Student: The target is a toxin from Gammaproteobacteria.

Target sequence: MNRRYQLRQHAKDDLEQIWLYSAKQWGKAQANRYLSQLFHCLNQLADDPGLGTNREDLRPGYYSFSILQHRVFYLPNDTGIDVIAIIHQRMDVKSTNI

Starting minibinder: MPYTEEEYKEMLRESFEDFGAPPDEIEKAVEEFLEIAKDNIQTKFEQAVVIILIYKKTGGSVEEILEQLRKA

Co-folded model of the target and the binder:
């Protein structure tokens, strides 16, 4: 069953910044591999949205899931997930605007 | 799916035009995208927008965009 995901604009911006940071640190080849791994994990999460942790502490219906060095914040929906933000796992999510 | 296949193709064509792809490469790229996306045009389009934006800012070719999209 092919579930789907959508990326909110913030999530698209987050992915771009993750790529740019990764490319600066490890080069374009590693940045491309990391991005592909993130997309692959997002596909898996869309297929099984229950893998994440409920984040009602942030907003009703929010979930989060750790992927590599990042945490994905999302809302499950009828066809998969709506990806809200992708934030480095060490950042204080309460100080971010998600 | 919030858009028809034809609407996704037109949006993707516009993205490649904005990227600066040569006109003769755009139609081939759209056809290759459809082959890559198969039954999940919506998700693959989301990925394509991110990849195209990255490569517009950092440099790259249409073929590199498609190859990255195949790996995603």
């Amino acid at each position: 069953m092919n579930r789907r995901y959508q990326l909110r604009q913030h999530a698209k911006d987050d992915l771009e910044q993750i790529w740019l940071y990764s490319a600066k640190q490890w080069g374009k080849a590693q940045a491309n591999r990391y991005l592909s791994q993130l997309f692959h994990c997002l596909n898996q999460l869309a297929d099984d949205p229950g893998l994440g942790t409920n984040r009602e502490d942030l907003r009703p219906g929010y979930y989060s899931f750790s992927i590599l060095q990042h945490r994905v914040f999302y809302l499950p929906n009828d066809t998969g997930i709506d990806v809200i933000a992708i934030i480095h796992q060490r950042m204080d999510v309460k100080s971010t605007n998600i | 799916m919030p858009y028809t296949e034809e609407e996704y193709k037109e949006m993707l064509r516009e993205s490649f035009e904005d990227f600066g792809a040569p006109p003769d490469e755009i139609e081939k790229a759209v056809e290759e995208f459809l082959e890559i996306a198969k039954d999940n045009i919506q998700t693959k389009f989301e990925q394509a927008v991110v990849i195209i934006l990255i490569y517009k800012k950092t440099g790259g070719s249409v073929e590199e965009i498609l190859e990255q999209l195949r790996k995603a």

Tutor: All structures and binding outcomes here are computed predictions, not measurements.

Student: What happens with Q42H and I54V in the binder?

Tutor: This variant is predicted to bind far more weakly than the start. Both positions lie on the binder's third helix, where Q42 rests against target R4 and I54 against target E16 and W19. Valine offers less hydrophobic surface than isoleucine, but the variant has no reliable pose, and neither substitution can be blamed alone. The start remains the working design.

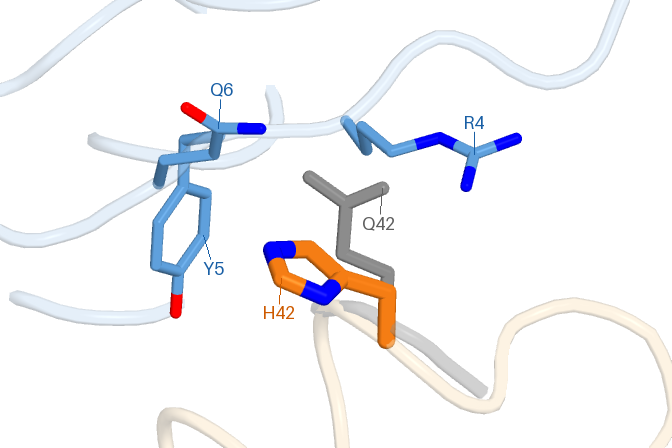
Q42H beside target R4, Y5 and Q6, with the old side chain gray, the new one orange and target residues blue. Dashes in these pictures mark polar contacts in a single prediction; the text goes by what most predictions agree on, which may be fewer bonds.

Student: What about P22A with Q42M?

Tutor: Predicted affinity is higher, and this becomes the working design. Binder position 22 is in a loop and makes no lasting target contact either way. M42 keeps the contact with target R4 and adds Q6, while binder L53 slips away from target E16. Flexible methionine may fit well along the target's strand, though the gain belongs to the pair.

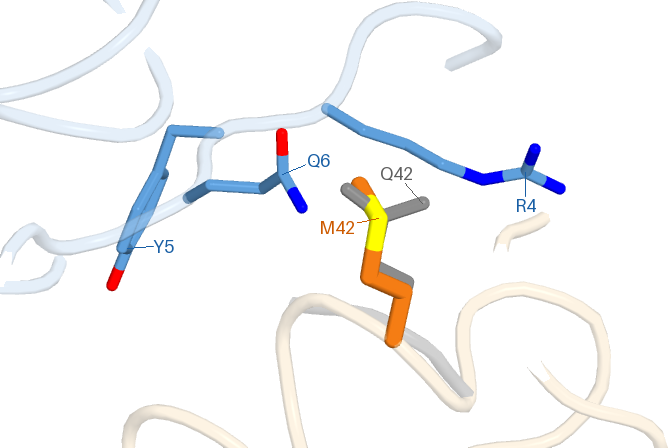
Q42M beside target R4, Y5 and Q6.

Student: How does I54Y fare?

Tutor: It ranks far worse and is dropped. Isoleucine nestles against E16 and W19 on a target helix, whereas with tyrosine the binder cannot be placed with confidence. Since this is a single substitution, it suggests that a large ring with a polar tip suits that spot poorly.

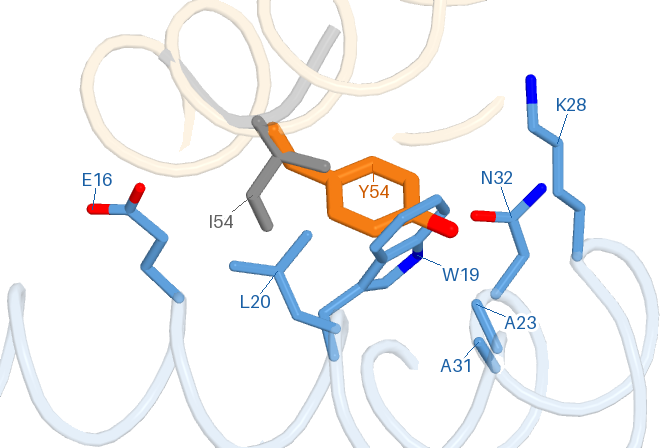
I54Y laid onto the earlier design's pose, near target E16, W19 and L20.

Student: And Q68H, on the binder's fourth helix?

Tutor: Predicted affinity is lower, so Q68 stays. Glutamine lies against target N32 and hydrogen bonds to both its backbone and target S36. Histidine keeps the packing and the S36 bond but loses the backbone bond. Its stiffer ring may be unable to reach both partners.

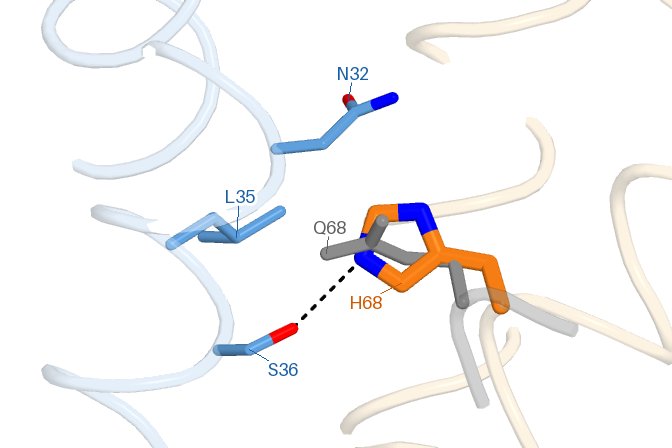
Q68H with target N32, L35 and S36.

Student: What do T58Y and A72M do together?

Tutor: They make a much poorer predicted binder, and neither is kept. In the working design, T58 touches target W19, and the terminal A72 touches target F39. Larger side chains may crowd those aromatic rings, but there is no dependable pose to show whether either does.

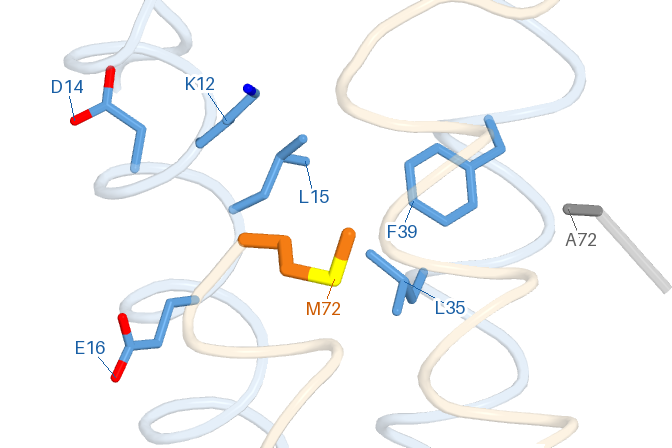
A72M laid onto the earlier design's pose, near target L15, L35 and F39.

Student: What about T43I with I54E?

Tutor: The variant ranks far worse and is set aside. Binder T43 ordinarily touches target Y5 and hydrogen bonds to its backbone, which an isoleucine side chain cannot do. I54E would put a negative charge beside target E16, so repulsion is plausible. The new contacts are too uncertain to separate these effects.

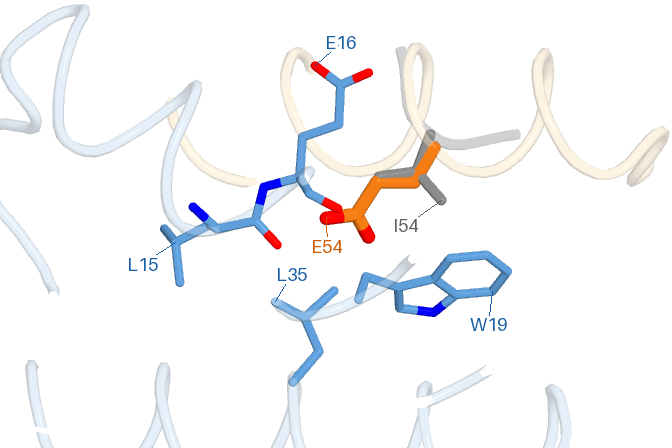
I54E laid onto the earlier design's pose, near target L15, E16, W19 and L35.

Student: And I54K with T58S?

Tutor: Predicted affinity is far lower, and the working design stands. Lysine might seem a match for target E16, but binder I54 and T58 both lean on target W19. Adding a charge at one position and removing a methyl group at the other may spoil that packing. No trustworthy pose emerges to confirm it.

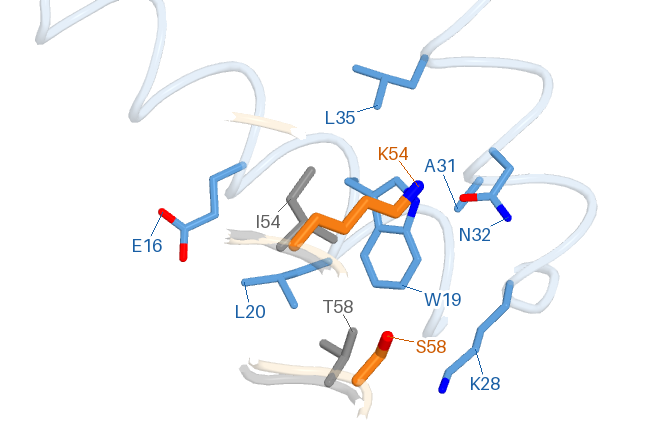
I54K and T58S laid onto the earlier design's pose, near target E16 and W19.

Student: Suppose I54K comes with K57G instead?

Tutor: This too is predicted to bind far more weakly and is discarded. Its placement is uncertain, but glycine cannot make binder K57's salt bridge to target E16, and it tends to destabilize helices. Every variant so far that replaces I54 ranks far worse, which points to a preference for isoleucine, although only I54Y isolates the position.

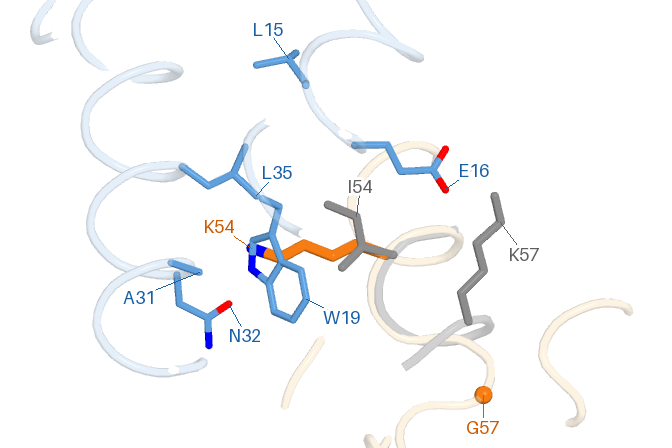
I54K and K57G laid onto the earlier design's pose, near target L15, E16 and W19.

Student: How about Q47Y and T58V?

Tutor: That pair ranks far worse and is not carried forward. Binder Q47 hydrogen bonds to target Y5 and lies against F39, while binder T58 meets target W19. Valine is about threonine's size, so the bulky tyrosine seems the likelier problem, but without a reliable pose that is only an inference.

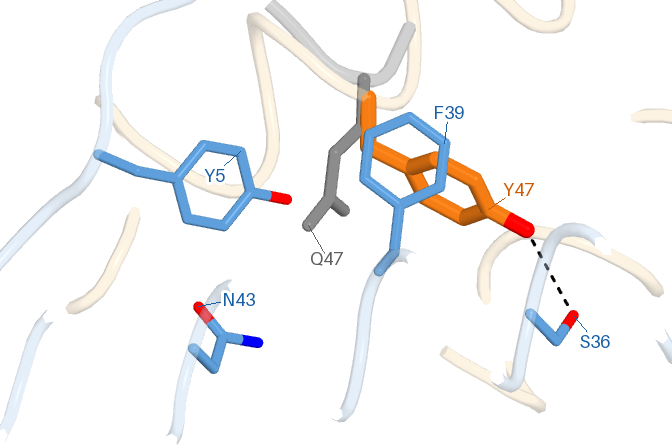
Q47Y with target Y5, S36, F39 and N43.

Student: What does T43I do alone?

Tutor: It gives a much poorer predicted binder, so it is dropped. Isoleucine still touches target Y5 and also reaches R4, but threonine's hydrogen bond to the Y5 backbone is gone. The larger side chain may sit awkwardly against the strand. These contacts alone do not tell us whether size or the lost bond matters more.

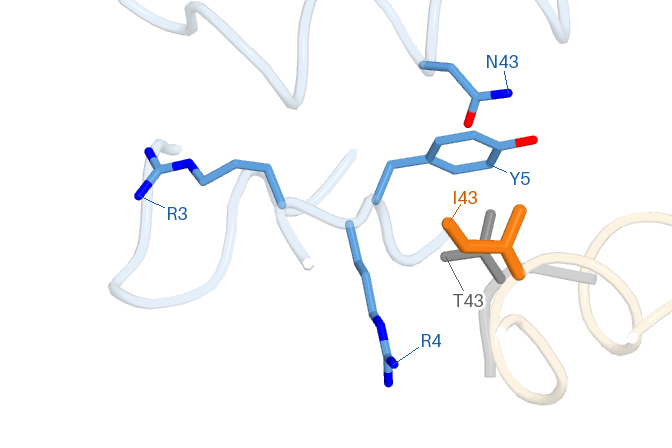
T43I with target R3, R4, Y5 and N43.

Student: And T43V with E46D?

Tutor: This variant is predicted to bind far more tightly and becomes the working design. V43 touches target R4 and Y5 without the backbone bond, just as isoleucine does, so that bond is dispensable here. D46 keeps glutamate's contact with target L7, its hydrogen bond to the L7 backbone and its salt bridge to target K12, while packing against K12 in place of Q6. Compact valine and the shorter acid may let the helix settle more snugly, but neither can take sole credit.

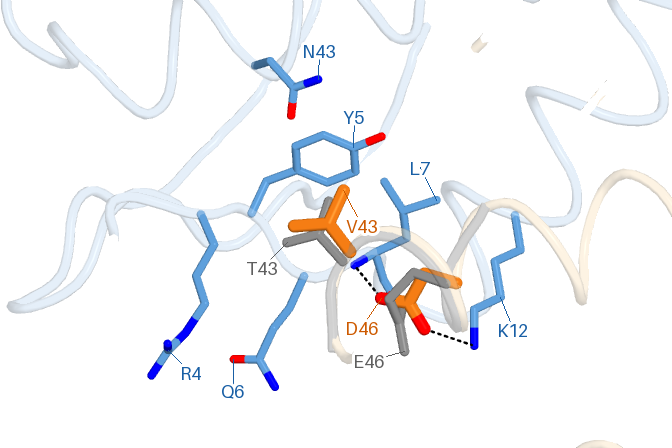
E46D and T43V with target R4, Y5, Q6, L7 and K12.

Student: What comes of L53R?

Tutor: Predicted affinity is higher, and R53 joins the working design. Leucine only grazes target E16. Arginine lies against it and forms salt bridges with both target D13 and E16. A long, positive side chain appears well suited to these acids, which sit about a turn apart on the target's helix.

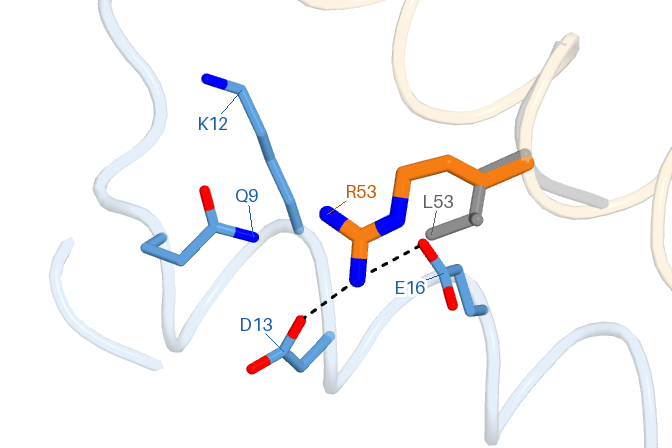
L53R with target Q9, K12, D13 and E16.

Student: What about V43I with Q47D?

Tutor: It ranks far worse, so V43 and Q47 remain. The contacts do not explain this: binder position 43 still touches target R4 and Y5, and position 47 still bonds to Y5 and touches F39. Given the T43I result, isoleucine's bulk is a suspect, though a shorter, charged residue at 47 could also cost something.

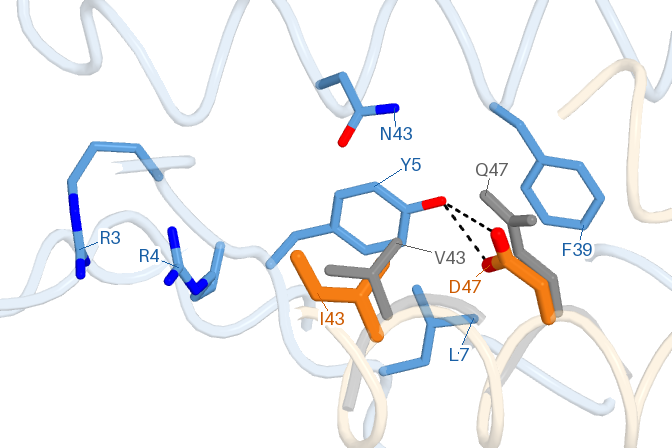
V43I and Q47D with target R4, Y5 and F39.

Student: How do M42Q and V50Y fare?

Tutor: Predicted affinity is far lower, and the pair is rejected. Binder M42 touches target R4, while V50 is tucked among target K12, L15 and F39. Tyrosine may be too large for that largely hydrophobic space, although the variant yields no convincing pose.

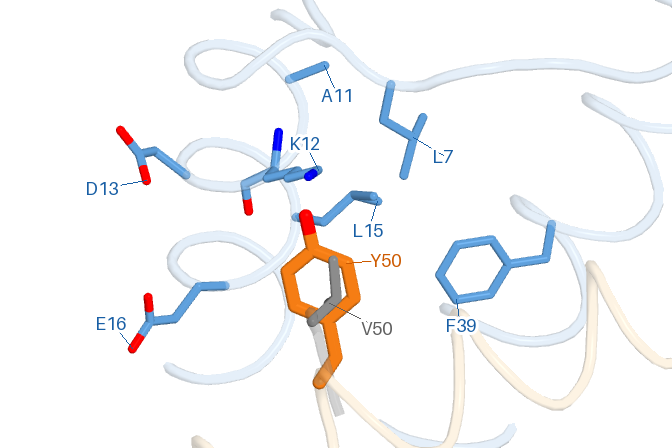
V50Y with target L7, K12, L15 and F39.

Student: And M42Q by itself?

Tutor: It ranks about the same, and M42 stays. Glutamine trades the contact with target R4 for packing against Q6 and a hydrogen bond to the Y5 backbone, apparently an even exchange. That implicates V50Y in the previous variant. It also cautions against crediting methionine for the earlier gain alongside P22A, though its neighbours have since changed.

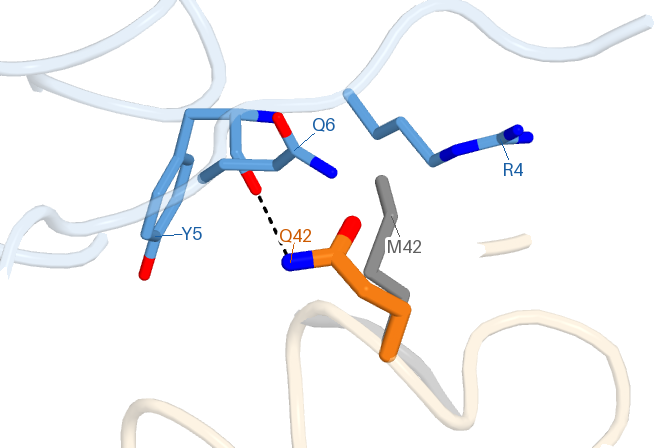
M42Q with target R4, Y5 and Q6.

Student: What does G59D do, in the loop after the third helix?

Tutor: Predicted affinity is essentially unchanged, so glycine is retained. G59 only brushes target K28. Aspartate could in principle pair with that lysine, but it makes no persistent contact with the target.

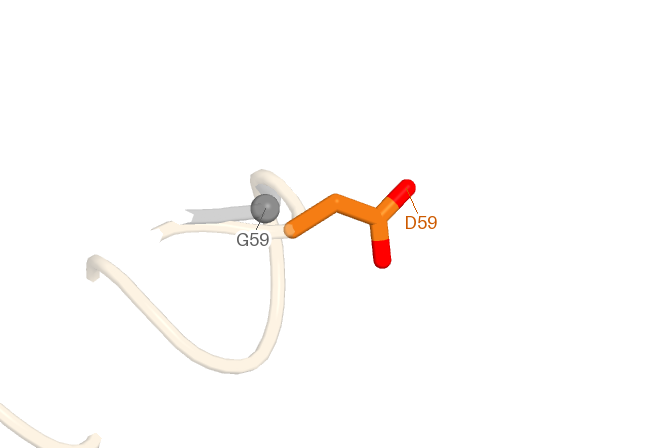
G59D, with no target residue close enough to be drawn.

Student: And K57R?

Tutor: The variant is an equally good predicted binder, more or less, and the working design keeps K57. Both side chains form a salt bridge with target E16, which suggests that either positive group serves here.

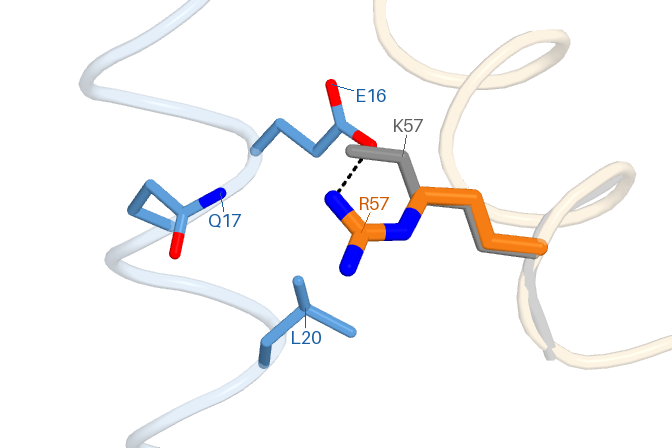
K57R with target E16, Q17 and L20.

Student: What about M42E with Q47E?

Tutor: It is predicted to bind more weakly and is not adopted. E42 leaves target R4 to touch and hydrogen bond with Q6. E47 keeps the bond to target Y5 and the contact with F39, and adds packing against Y5. The contacts offer no clear cause. One possibility is the cost of partly burying a charge without a salt bridge to offset it.

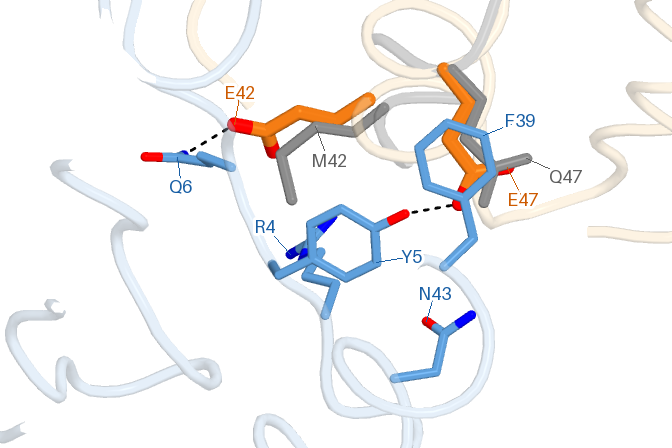
Q47E and M42E with target R4, Y5, Q6 and F39.

Student: What happens with V50W and A72W?

Tutor: The variant ranks far worse, leaving the working design as it is. Binder V50 and A72 both touch target F39, and V50 also meets K12 and L15. With two tryptophans, no credible pose is found. Crowding at 50 would agree with V50Y, but position 72 may contribute too.

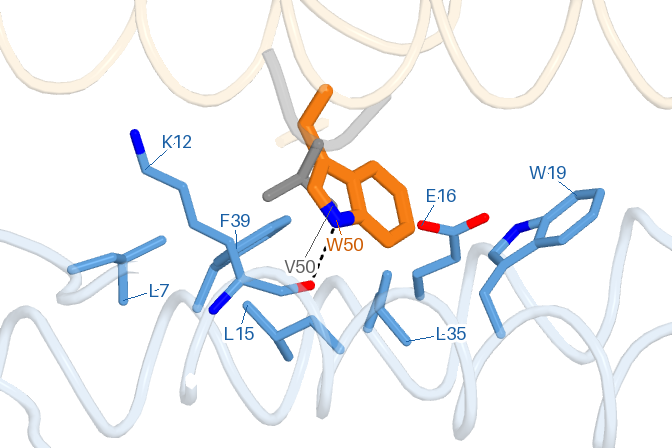
V50W with target K12, L15, W19 and F39.

Student: Which design is best overall?

Tutor: The one carrying P22A, Q42M, T43V, E46D and L53R. It is predicted to bind far more tightly than the start, and its interface is modelled with confidence.

Final sequence: MPYTEEEYKEMLRESFEDFGAAPDEIEKAVEEFLEIAKDNIMVKFDQAVVIIRIYKKTGGSVEEILEQLRKA

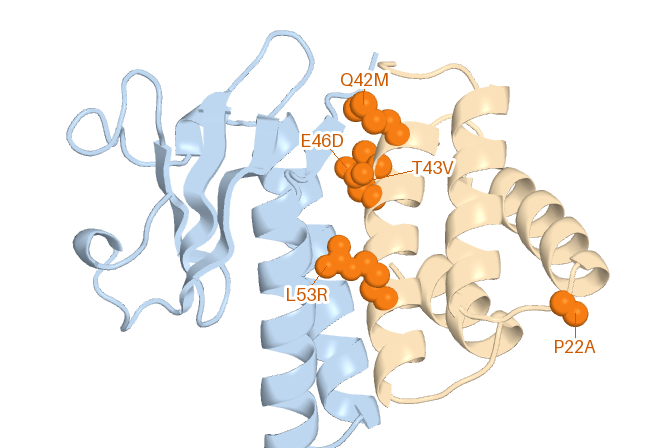
The whole final complex, with the target pale blue, the binder pale orange and side chains that differ from the start as orange spheres.

Student: So what does this target want from a binder?

Tutor: The predictions favor an interface carried mainly by the binder's third helix. Near the target's strand, they favor compact V43 and D46 together, with valine against target R4 and Y5, and aspartate linking the L7 backbone and K12. Neutral Q47 is favored beside target Y5 and F39, though its replacements all come paired with other substitutions.

Further along, they favor branched aliphatic side chains: V50 against target K12, L15 and F39, and I54 against target E16 and W19. Positive charge suits the acidic patch, with arginine at 53 reaching target D13 and E16, and lysine or arginine at 57 pairing with E16. Around these, binder I51 and A72 touch target F39, binder T58 touches target W19, and binder Y55 bonds to target N32. Glutamine at 68 bridges the target's N32 backbone and S36.

There is some latitude for methionine or glutamine at 42 and glycine or aspartate at 59. The predictions argue against isoleucine at 43, aromatic rings at 50, replacing I54, and histidine at 68. Less certainly, they also disfavor acids or tyrosine at 47 and bulky side chains at 58 and 72.